The antibody Fv followed here covers a mostly loop-built face of the high-potential iron-sulfur protein from Chromatiaceae, where leucines and a phenylalanine lie among polar side chains, with a short helix at one edge.

Target: VPANAVTESDPAAVALKYHRDAASSERVAAARPGLPPEEQHCENCQFMNPDSAAADWKGCQLFPGKLINLSGWCASWTLRAG

Starting Fv: VH: EVQLVQSGAEVKKPGASVKVSCKASGYTFTDNLMYWVRQAPGQGLEWIGEILPRFELKNFNEKFKSRATLTVDTSTSTAYLELSSLRSEDTAVYYCARDYYSGYWGQGTLVTVSS VL: DIQMTQSPSSLSASVGDRVTITCKASQNVWSELAWFQQKPGKAPKGLIRSASKLQSGVPSRFSGSGSGTDFTLTISSLQPEDFATYYCQQFWSVPYTFGQGTKVEIK

Predicted complex (target, then binder):
């Protein structure tokens, strides 16, 4: 885990319900459109920056200066266009 | 098509406040970051802050945090920047912009602060 | 705060010239850097996102390169409409700072 990974207890992470392993009930409750809840991850989210950092840890517009895990999810998940 | 239309120019006295609006259309307002930038006459660009409308999640340049308020009205897809305790150095064109990848900007709002 | 330093602050060039503008970040910003063009009286226009990705509708004579702390915007053959001020901006950490700008003028 990178030193600058989002801490799930950070206020922004709590507000957005960010988890590296988010509960199925949270994904369903958020009702984000575009993919079934179980397929929604930071990897296919529009806020993820694919050209930052390496491997499974990438930048995210919602967590400036920090890294999210590509298997993660948050309640603002939005399908990446293109 | 994505459009960001800002309110008209304002003239204010020192100590007053100004509220600039940015009406968005052509995309899902609640699911995209809106950020604000200003440019004093003949000067460079300065980032003020951002808001994610769905959760009103905000980040500010510390320089402005005590005087700047970012709000949204989701029923009208409109973002607002309010800047209080105005000083002459706050004279600038204020821009709204949608997210950091798509490059959509409002037309700018000139705010002039003078005695 | 991450400081963004552009070089040069201004330059004079002729139509057809190859123009190179650099942007240096005081800290690693990965590839979270954009380039903008601004003409007098107009809002900035996005040119490059993520250090090297051309925005839609931007001519292919514009290109960007670099990662980490050192970034370059290149105009391969300057056209009359390219005389403008250019800014870099990092999007890694708040505040999302801009470079001071590079004014490209006709020689």
């Amino acid at each position: 885990v990178p030193a600058n990974a989002v801490t799930e207890s950070d206020p922004a992470a709590v507000a957005l319900k960010y988890h590296r392993d988010a509960a199925s009930s949270e994904r369903v409750a958020a009702a984000r459109p575009g993919l079934p809840p179980e397929e929604q991850h930071c990897e296919n989210c529009q806020f993820m920056n694919p050209d930052s950092a390496a491997a499974d840890w990438k930048g995210c517009q919602l967590f400036p200066g920090k890294l999210i895990n590509l298997s993660g999810w948050c309640a603002s998940w939005t399908l990446r266009a293109g | 098509e994505v459009q960001l239309v800002q309110s008209g120019a304002e003239v204010k006295k020192p100590g007053a406040s100004v509220k600039v609006s940015c009406k968005a259309s052509g995309y899902t307002f609640t699911d995209n970051l809106m950020y604000w930038v200003r440019q004093a006459p003949g000067q460079g660009l300065e980032w003020i802050g951002e808001i994610l409308p769905r959760f009103e999640l905000k980040n500010f340049n510390e320089k402005f945090k005590s005087r700047a308020t970012l709000t949204v009205d989701t029923s009208t897809s409109t973002a607002y920047l309010e800047l209080s305790s105005l000083r002459s150095e706050d004279t600038a064109v204020y821009y709204c912009a949608r997210d950091y990848y798509s490059g959509y900007w409002g037309q700018g709002t000139l705010v002039t602060v003078s005695s | 705060d991450i400081q963004m330093t552009q070089s040069p602050s201004s330059l004079s060039a002729s139509v057809g010239d190859r123009v190179t503008i650099t942007c240096k970040a005081s800290q690693n910003v990965w590839s979270e850097l954009a380039w903008f063009q601004q003409k007098p009286g107009k809002a900035p226009k996005g040119l490059i996102r993520s250090a090297s990705k051309l925005q839609s509708g931007v001519p292919s004579r514009f290109s960007g390169s670099g990662s980490g702390t050192d970034f370059t915007l290149t105009i391969s053959s300057l056209q009359p409409e390219d005389f403008a001020t250019y800014y870099c901006q990092q999007f890694w950490s708040v505040p999302y700072t801009f470079g001071q700008g590079t004014k490209v003028e006709i020689k």

H: and L: mark the binder's heavy and light chains, each numbered sequentially; unprefixed residues are the target's. Every structure and verdict here comes from prediction, with no affinity measured.

The first step combines H:D31->G, H:R54->E, H:Y101->W and L:W30->E. H:D31 salt-bridges R32, H:R54 sits near that same positive charge, H:Y101 hydrogen-bonds N49, and L:W30 lies against S52 and A53. Incorporating these changes is predicted to reduce affinity sharply. H:E54 now pairs with R32, but the original bridge, the N49 bond and the L:W30 contacts disappear, probably outweighing that gain.

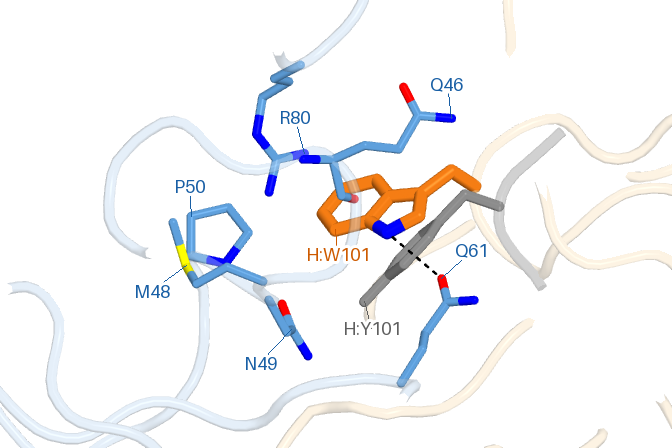
H:Y101->W near N49 and Q61, with the old side chain gray, the new one orange and target residues blue. Dashes in these pictures mark polar contacts in a single prediction; the text counts only contacts that most of the models share.

Next comes L:W92->Y alone, replacing a CDR-L3 tryptophan that covers G65, K66 and L67. This is likely a much poorer binder than the parent sequence. The backbone hydrogen bond to G65 survives, but the smaller ring loses the packing, which plausibly explains the drop.

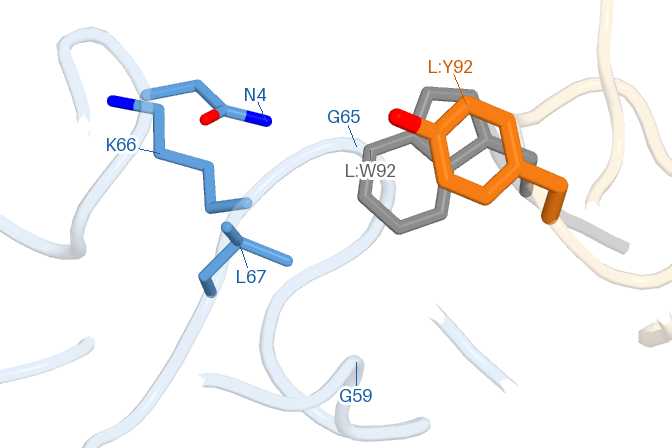
L:W92->Y beside G65, K66 and L67.

Step three makes H:N32->D, H:R54->K, H:Y100->L and H:Y101->K. H:N32 hydrogen-bonds Q46, H:R54 neighbors R32, and both CDR-H3 tyrosines rest against Q61. The bottom line is improved predicted binding, and this becomes the parent sequence. The new residues touch little, but L:Y96 and the L:F91 backbone gain hydrogen bonds to Q61. Removing the rings may let that glutamine engage the light chain.

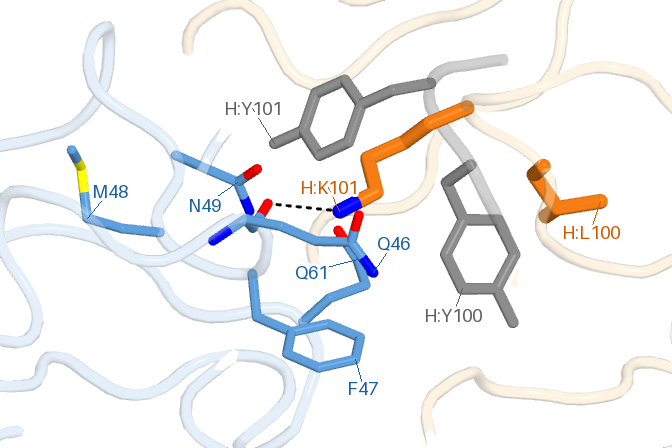
H:Y101->K and H:Y100->L near Q46, F47, N49 and Q61.

Step four tries H:L52->N, H:K54->R, L:F91->Q and L:S93->Y, where the old residues respectively touch L62, neighbor R32, bond to Q61 and graze G65. In the model, this appears to compromise binding. H:N52 bonds to S76 and L:Y93 meets G65, apparently poor compensation for losing the light chain's Q61 bonds and hydrophobic contact with L62 and F47.

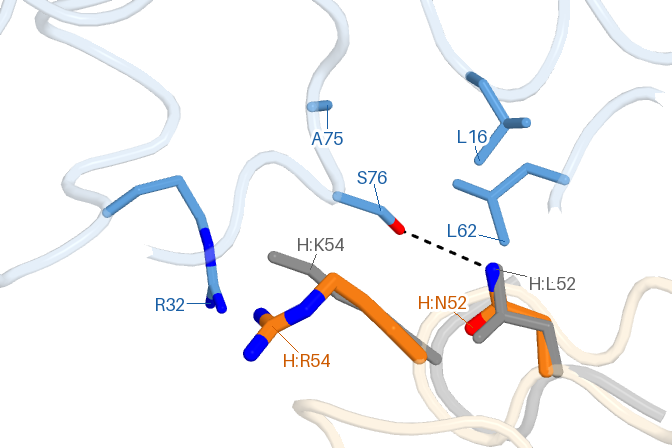
H:L52->N and H:K54->R near L62, S76 and R32.

Step five brings H:D32->F, H:L33->A, H:F55->Y and L:Y96->W. H:D32 skims Q46 and F47, H:L33 nestles against F47, Q61 and L62, H:F55 covers L16 and A75, and L:Y96 meets Q61 and P64. Relative to the parent sequence, the predicted association is much weaker. No reliable complex emerges, though alanine would be expected to leave a hydrophobic gap.

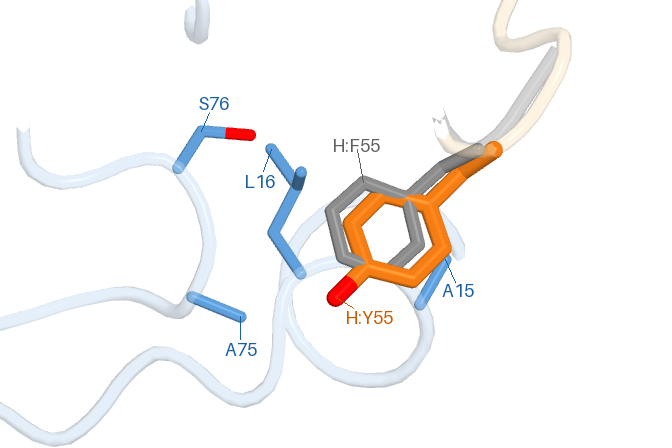
H:F55->Y beside A15, L16, A75 and S76.

In step six, H:L33->F and H:L52->D replace the leucines on L62, while L:E32->Q and L:Y96->F alter hydrogen-bond partners of N49 and Q61. Incorporating them is expected to cut affinity steeply. The Fv cannot be placed with confidence; a carboxylate against L62 is one plausible liability.

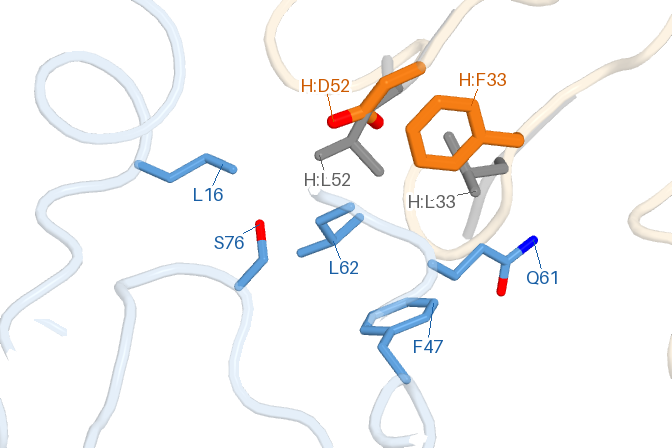
H:L33->F and H:L52->D around F47, Q61 and L62.

Step seven joins H:L52->F, L:W30->D, L:W92->Y and L:Y96->L, at residues touching, in turn, L62, S52 and A53, G65 and L67, and Q61 and P64. The result is likely a far poorer binder than the parent sequence. Its docking is uncertain, perhaps because so much aromatic surface leaves the light chain together.

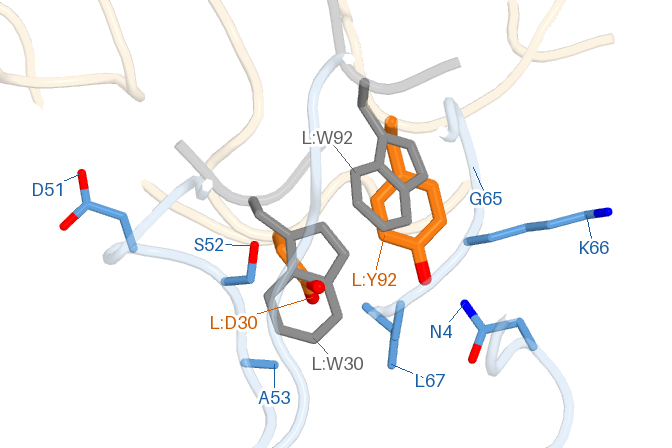
L:W92->Y and L:W30->D near S52, A53, G65 and L67.

Step eight uses H:Y35->D and L:S93->A, at residues brushing Q61 and G65, with H:L52->A on L62 and L:Y96->F on Q61 and P64. The computed bottom line is much poorer binding. There is no trustworthy structure to inspect, but phenylalanine lacks the hydroxyl that bonds to Q61, and alanine offers L62 little.

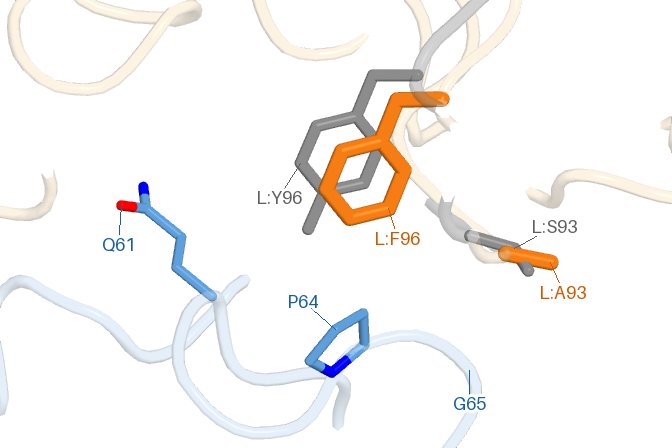
L:Y96->F and L:S93->A beside Q61, P64 and G65.

Step nine combines H:D31->R and H:K54->Y, both by R32, with H:L52->F on L62 and L:V94->A on P64. By prediction, this compromises binding severely. The binding mode is unresolved, although turning a salt-bridge partner of R32 into another arginine could well be repulsive.

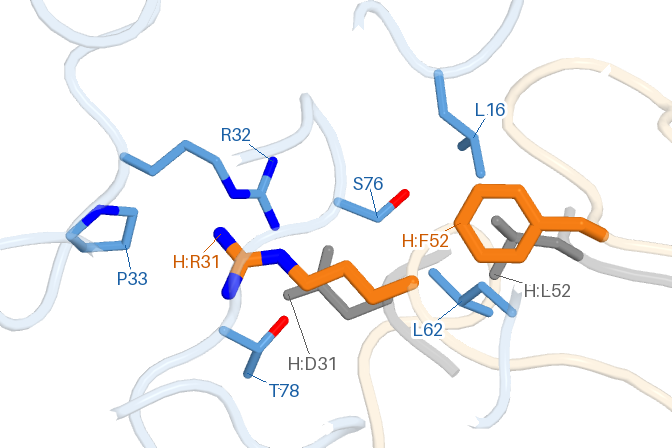
H:D31->R and H:L52->F near R32, L62 and T78.

Step ten makes H:L33->V, H:Y35->F, H:F55->L and L:Y96->S, trimming residues that meet F47, Q61, L62 and P64 centrally and L16 and A75 at the edge. Against the parent sequence, the modelled association weakens greatly. No dependable arrangement is found; the smaller side chains may simply fill the interface too poorly.

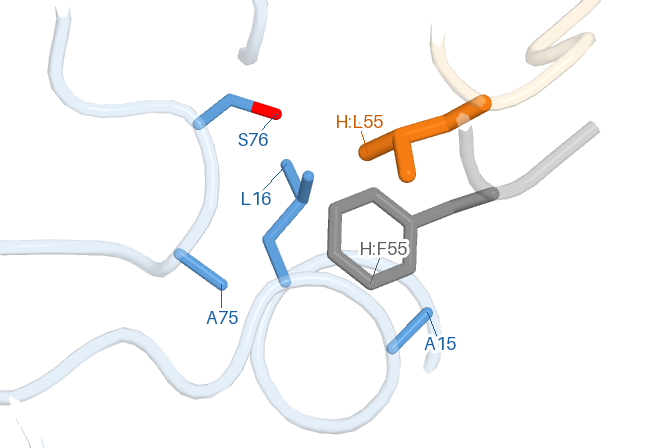
H:F55->L beside L16 and A75.

Step eleven tries H:L33->M at the F47, Q61 and L62 cluster, H:Y35->F and H:E50->Q at residues grazing Q61, and L:E32->L at a hydrogen-bond partner of N49. Incorporating these is predicted to reduce affinity. Methionine keeps only L62, L:L32 touches N49 and S52 without bonding, and the light chain's Q61 bonds vanish. Together these losses probably account for the decline.

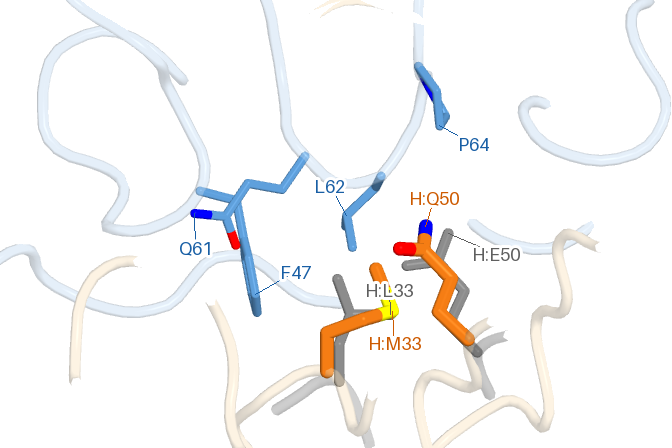
H:L33->M and H:E50->Q near F47, Q61, L62 and P64.

Step twelve restores two starting residues, through H:K54->R beside R32 and H:L100->Y, and adds H:D99->G and L:E32->D. Neither H:D99 nor H:L100 holds a lasting contact, while L:E32 bonds to N49. This is likely a better binder, and it becomes the parent sequence. H:Y100 returns to Q61, H:D31 reaches T78 and H:F55 reaches S76. H:K101 now bonds to N49 and the backbones of Q46 and M48, although the light chain's bonds to N49 and Q61 lapse. Glycine may help CDR-H3 position the lysine, but no change is isolated.

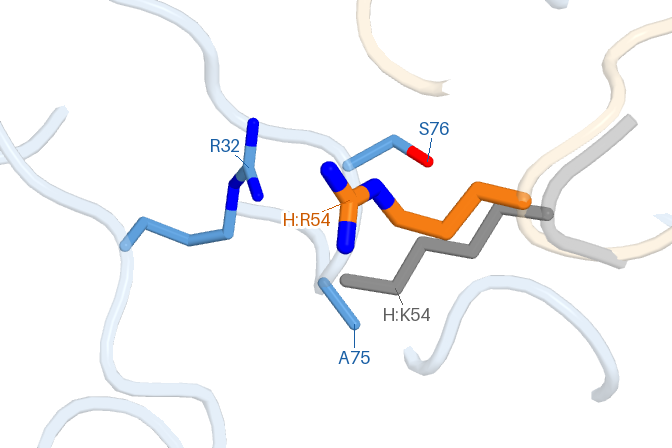
H:K54->R near R32, A75 and S76.

Step thirteen makes H:L33->I at the central cluster, H:R54->T by R32, H:Y100->L on Q61 and L:D32->S on N49. The predicted bottom line is much poorer binding. Isoleucine keeps the leucine's partners, H:L100 spreads onto Q46 and F47, and L:S32 bonds to N49, while H:T54 loses touch. H:K101 surrenders its hydrogen bonds, the likeliest cost.

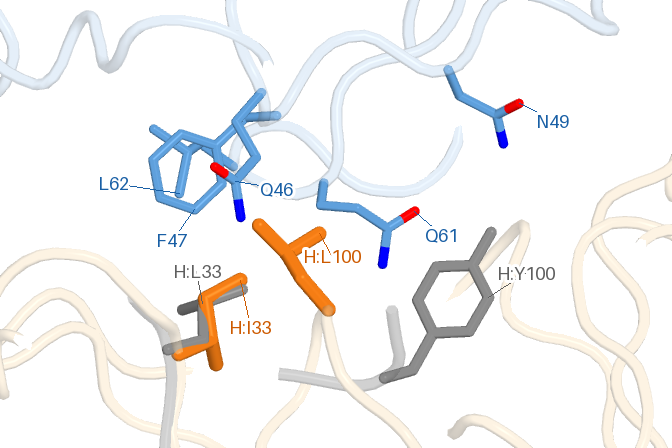
H:L33->I and H:Y100->L around Q46, F47, Q61 and L62.

Step fourteen combines H:L33->R in that same cluster, H:R54->K near R32, H:L57->Y on A12 and L16, and L:S31->A on D51. In the calculation, binding appears badly compromised. The complex is too uncertain to read, but a charge between F47 and L62 is a reasonable suspect.

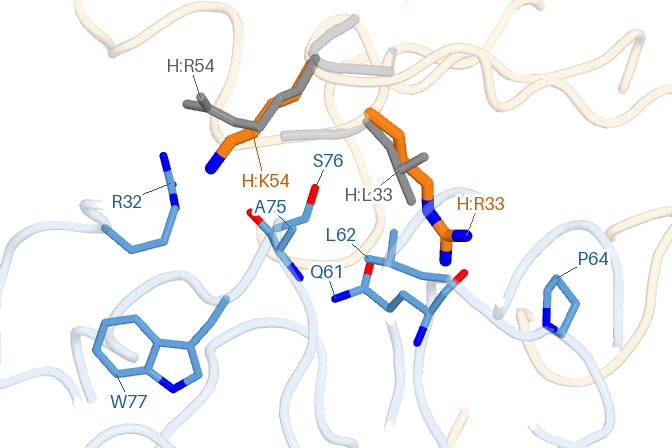
H:L33->R and H:R54->K near R32, Q61 and L62, with the variant laid onto the earlier design's pose.

Step fifteen revisits L:W92->Y alone, with the tryptophan still against G65, K66 and L67. Relative to the parent sequence, it strengthens the predicted association and is kept. The tyrosine now lies against D51, and L:F91 and L:Y96 regain their Q61 bonds, despite small heavy-chain losses at A12, Q61 and S76. The same change cost heavily in step two, so its value seems to depend on the surrounding loops, which here may let CDR-L3 settle differently.

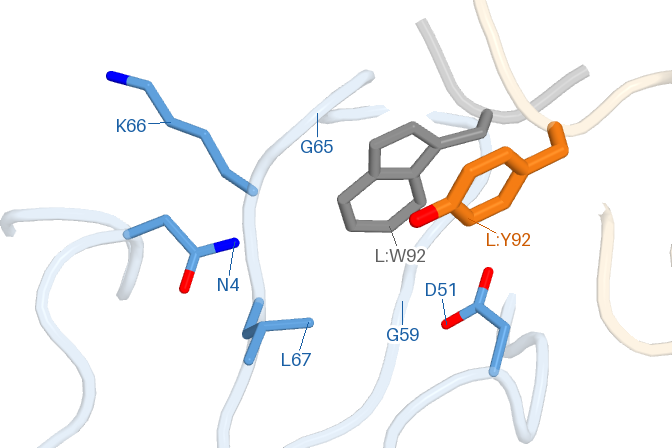
L:W92->Y among D51, G65, K66 and L67.

That design is the best overall, predicted to bind far better than the start through a confidently modelled interface. It carries H:N32->D, H:D99->G, H:Y101->K, L:E32->D and L:W92->Y.

Final Fv: VH: EVQLVQSGAEVKKPGASVKVSCKASGYTFTDDLMYWVRQAPGQGLEWIGEILPRFELKNFNEKFKSRATLTVDTSTSTAYLELSSLRSEDTAVYYCARGYKSGYWGQGTLVTVSS VL: DIQMTQSPSSLSASVGDRVTITCKASQNVWSDLAWFQQKPGKAPKGLIRSASKLQSGVPSRFSGSGSGTDFTLTISSLQPEDFATYYCQQFYSVPYTFGQGTKVEIK

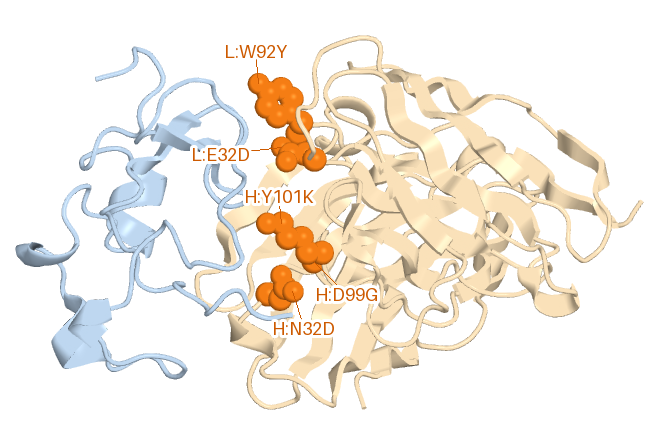
The final complex, with the target pale blue, the binder pale orange and side chains differing from the start as orange spheres.

The predictions favor a hydrophobic core of leucines at H:33 and H:52 against F47 and L62, flanked by H:F55 and H:L57 on L16 and L:V94 on P64. Around it, they favor an acid at H:31 for R32, an aromatic at L:30 by S52, and a lysine at H:101 donating to N49 and the Q46 and M48 backbones. Q61 is best served by H:Y100 packing together with hydrogen bonds from L:Y96 and the L:F91 backbone. A positive residue at H:54 is tolerated despite R32, and tyrosine at L:92 helps only in the later background.

They argue against charging or resizing the core leucines, removing the L:Y96 hydroxyl, and disturbing the H:K101 bonds. Those warnings come from grouped changes, so the individual blame remains an inference.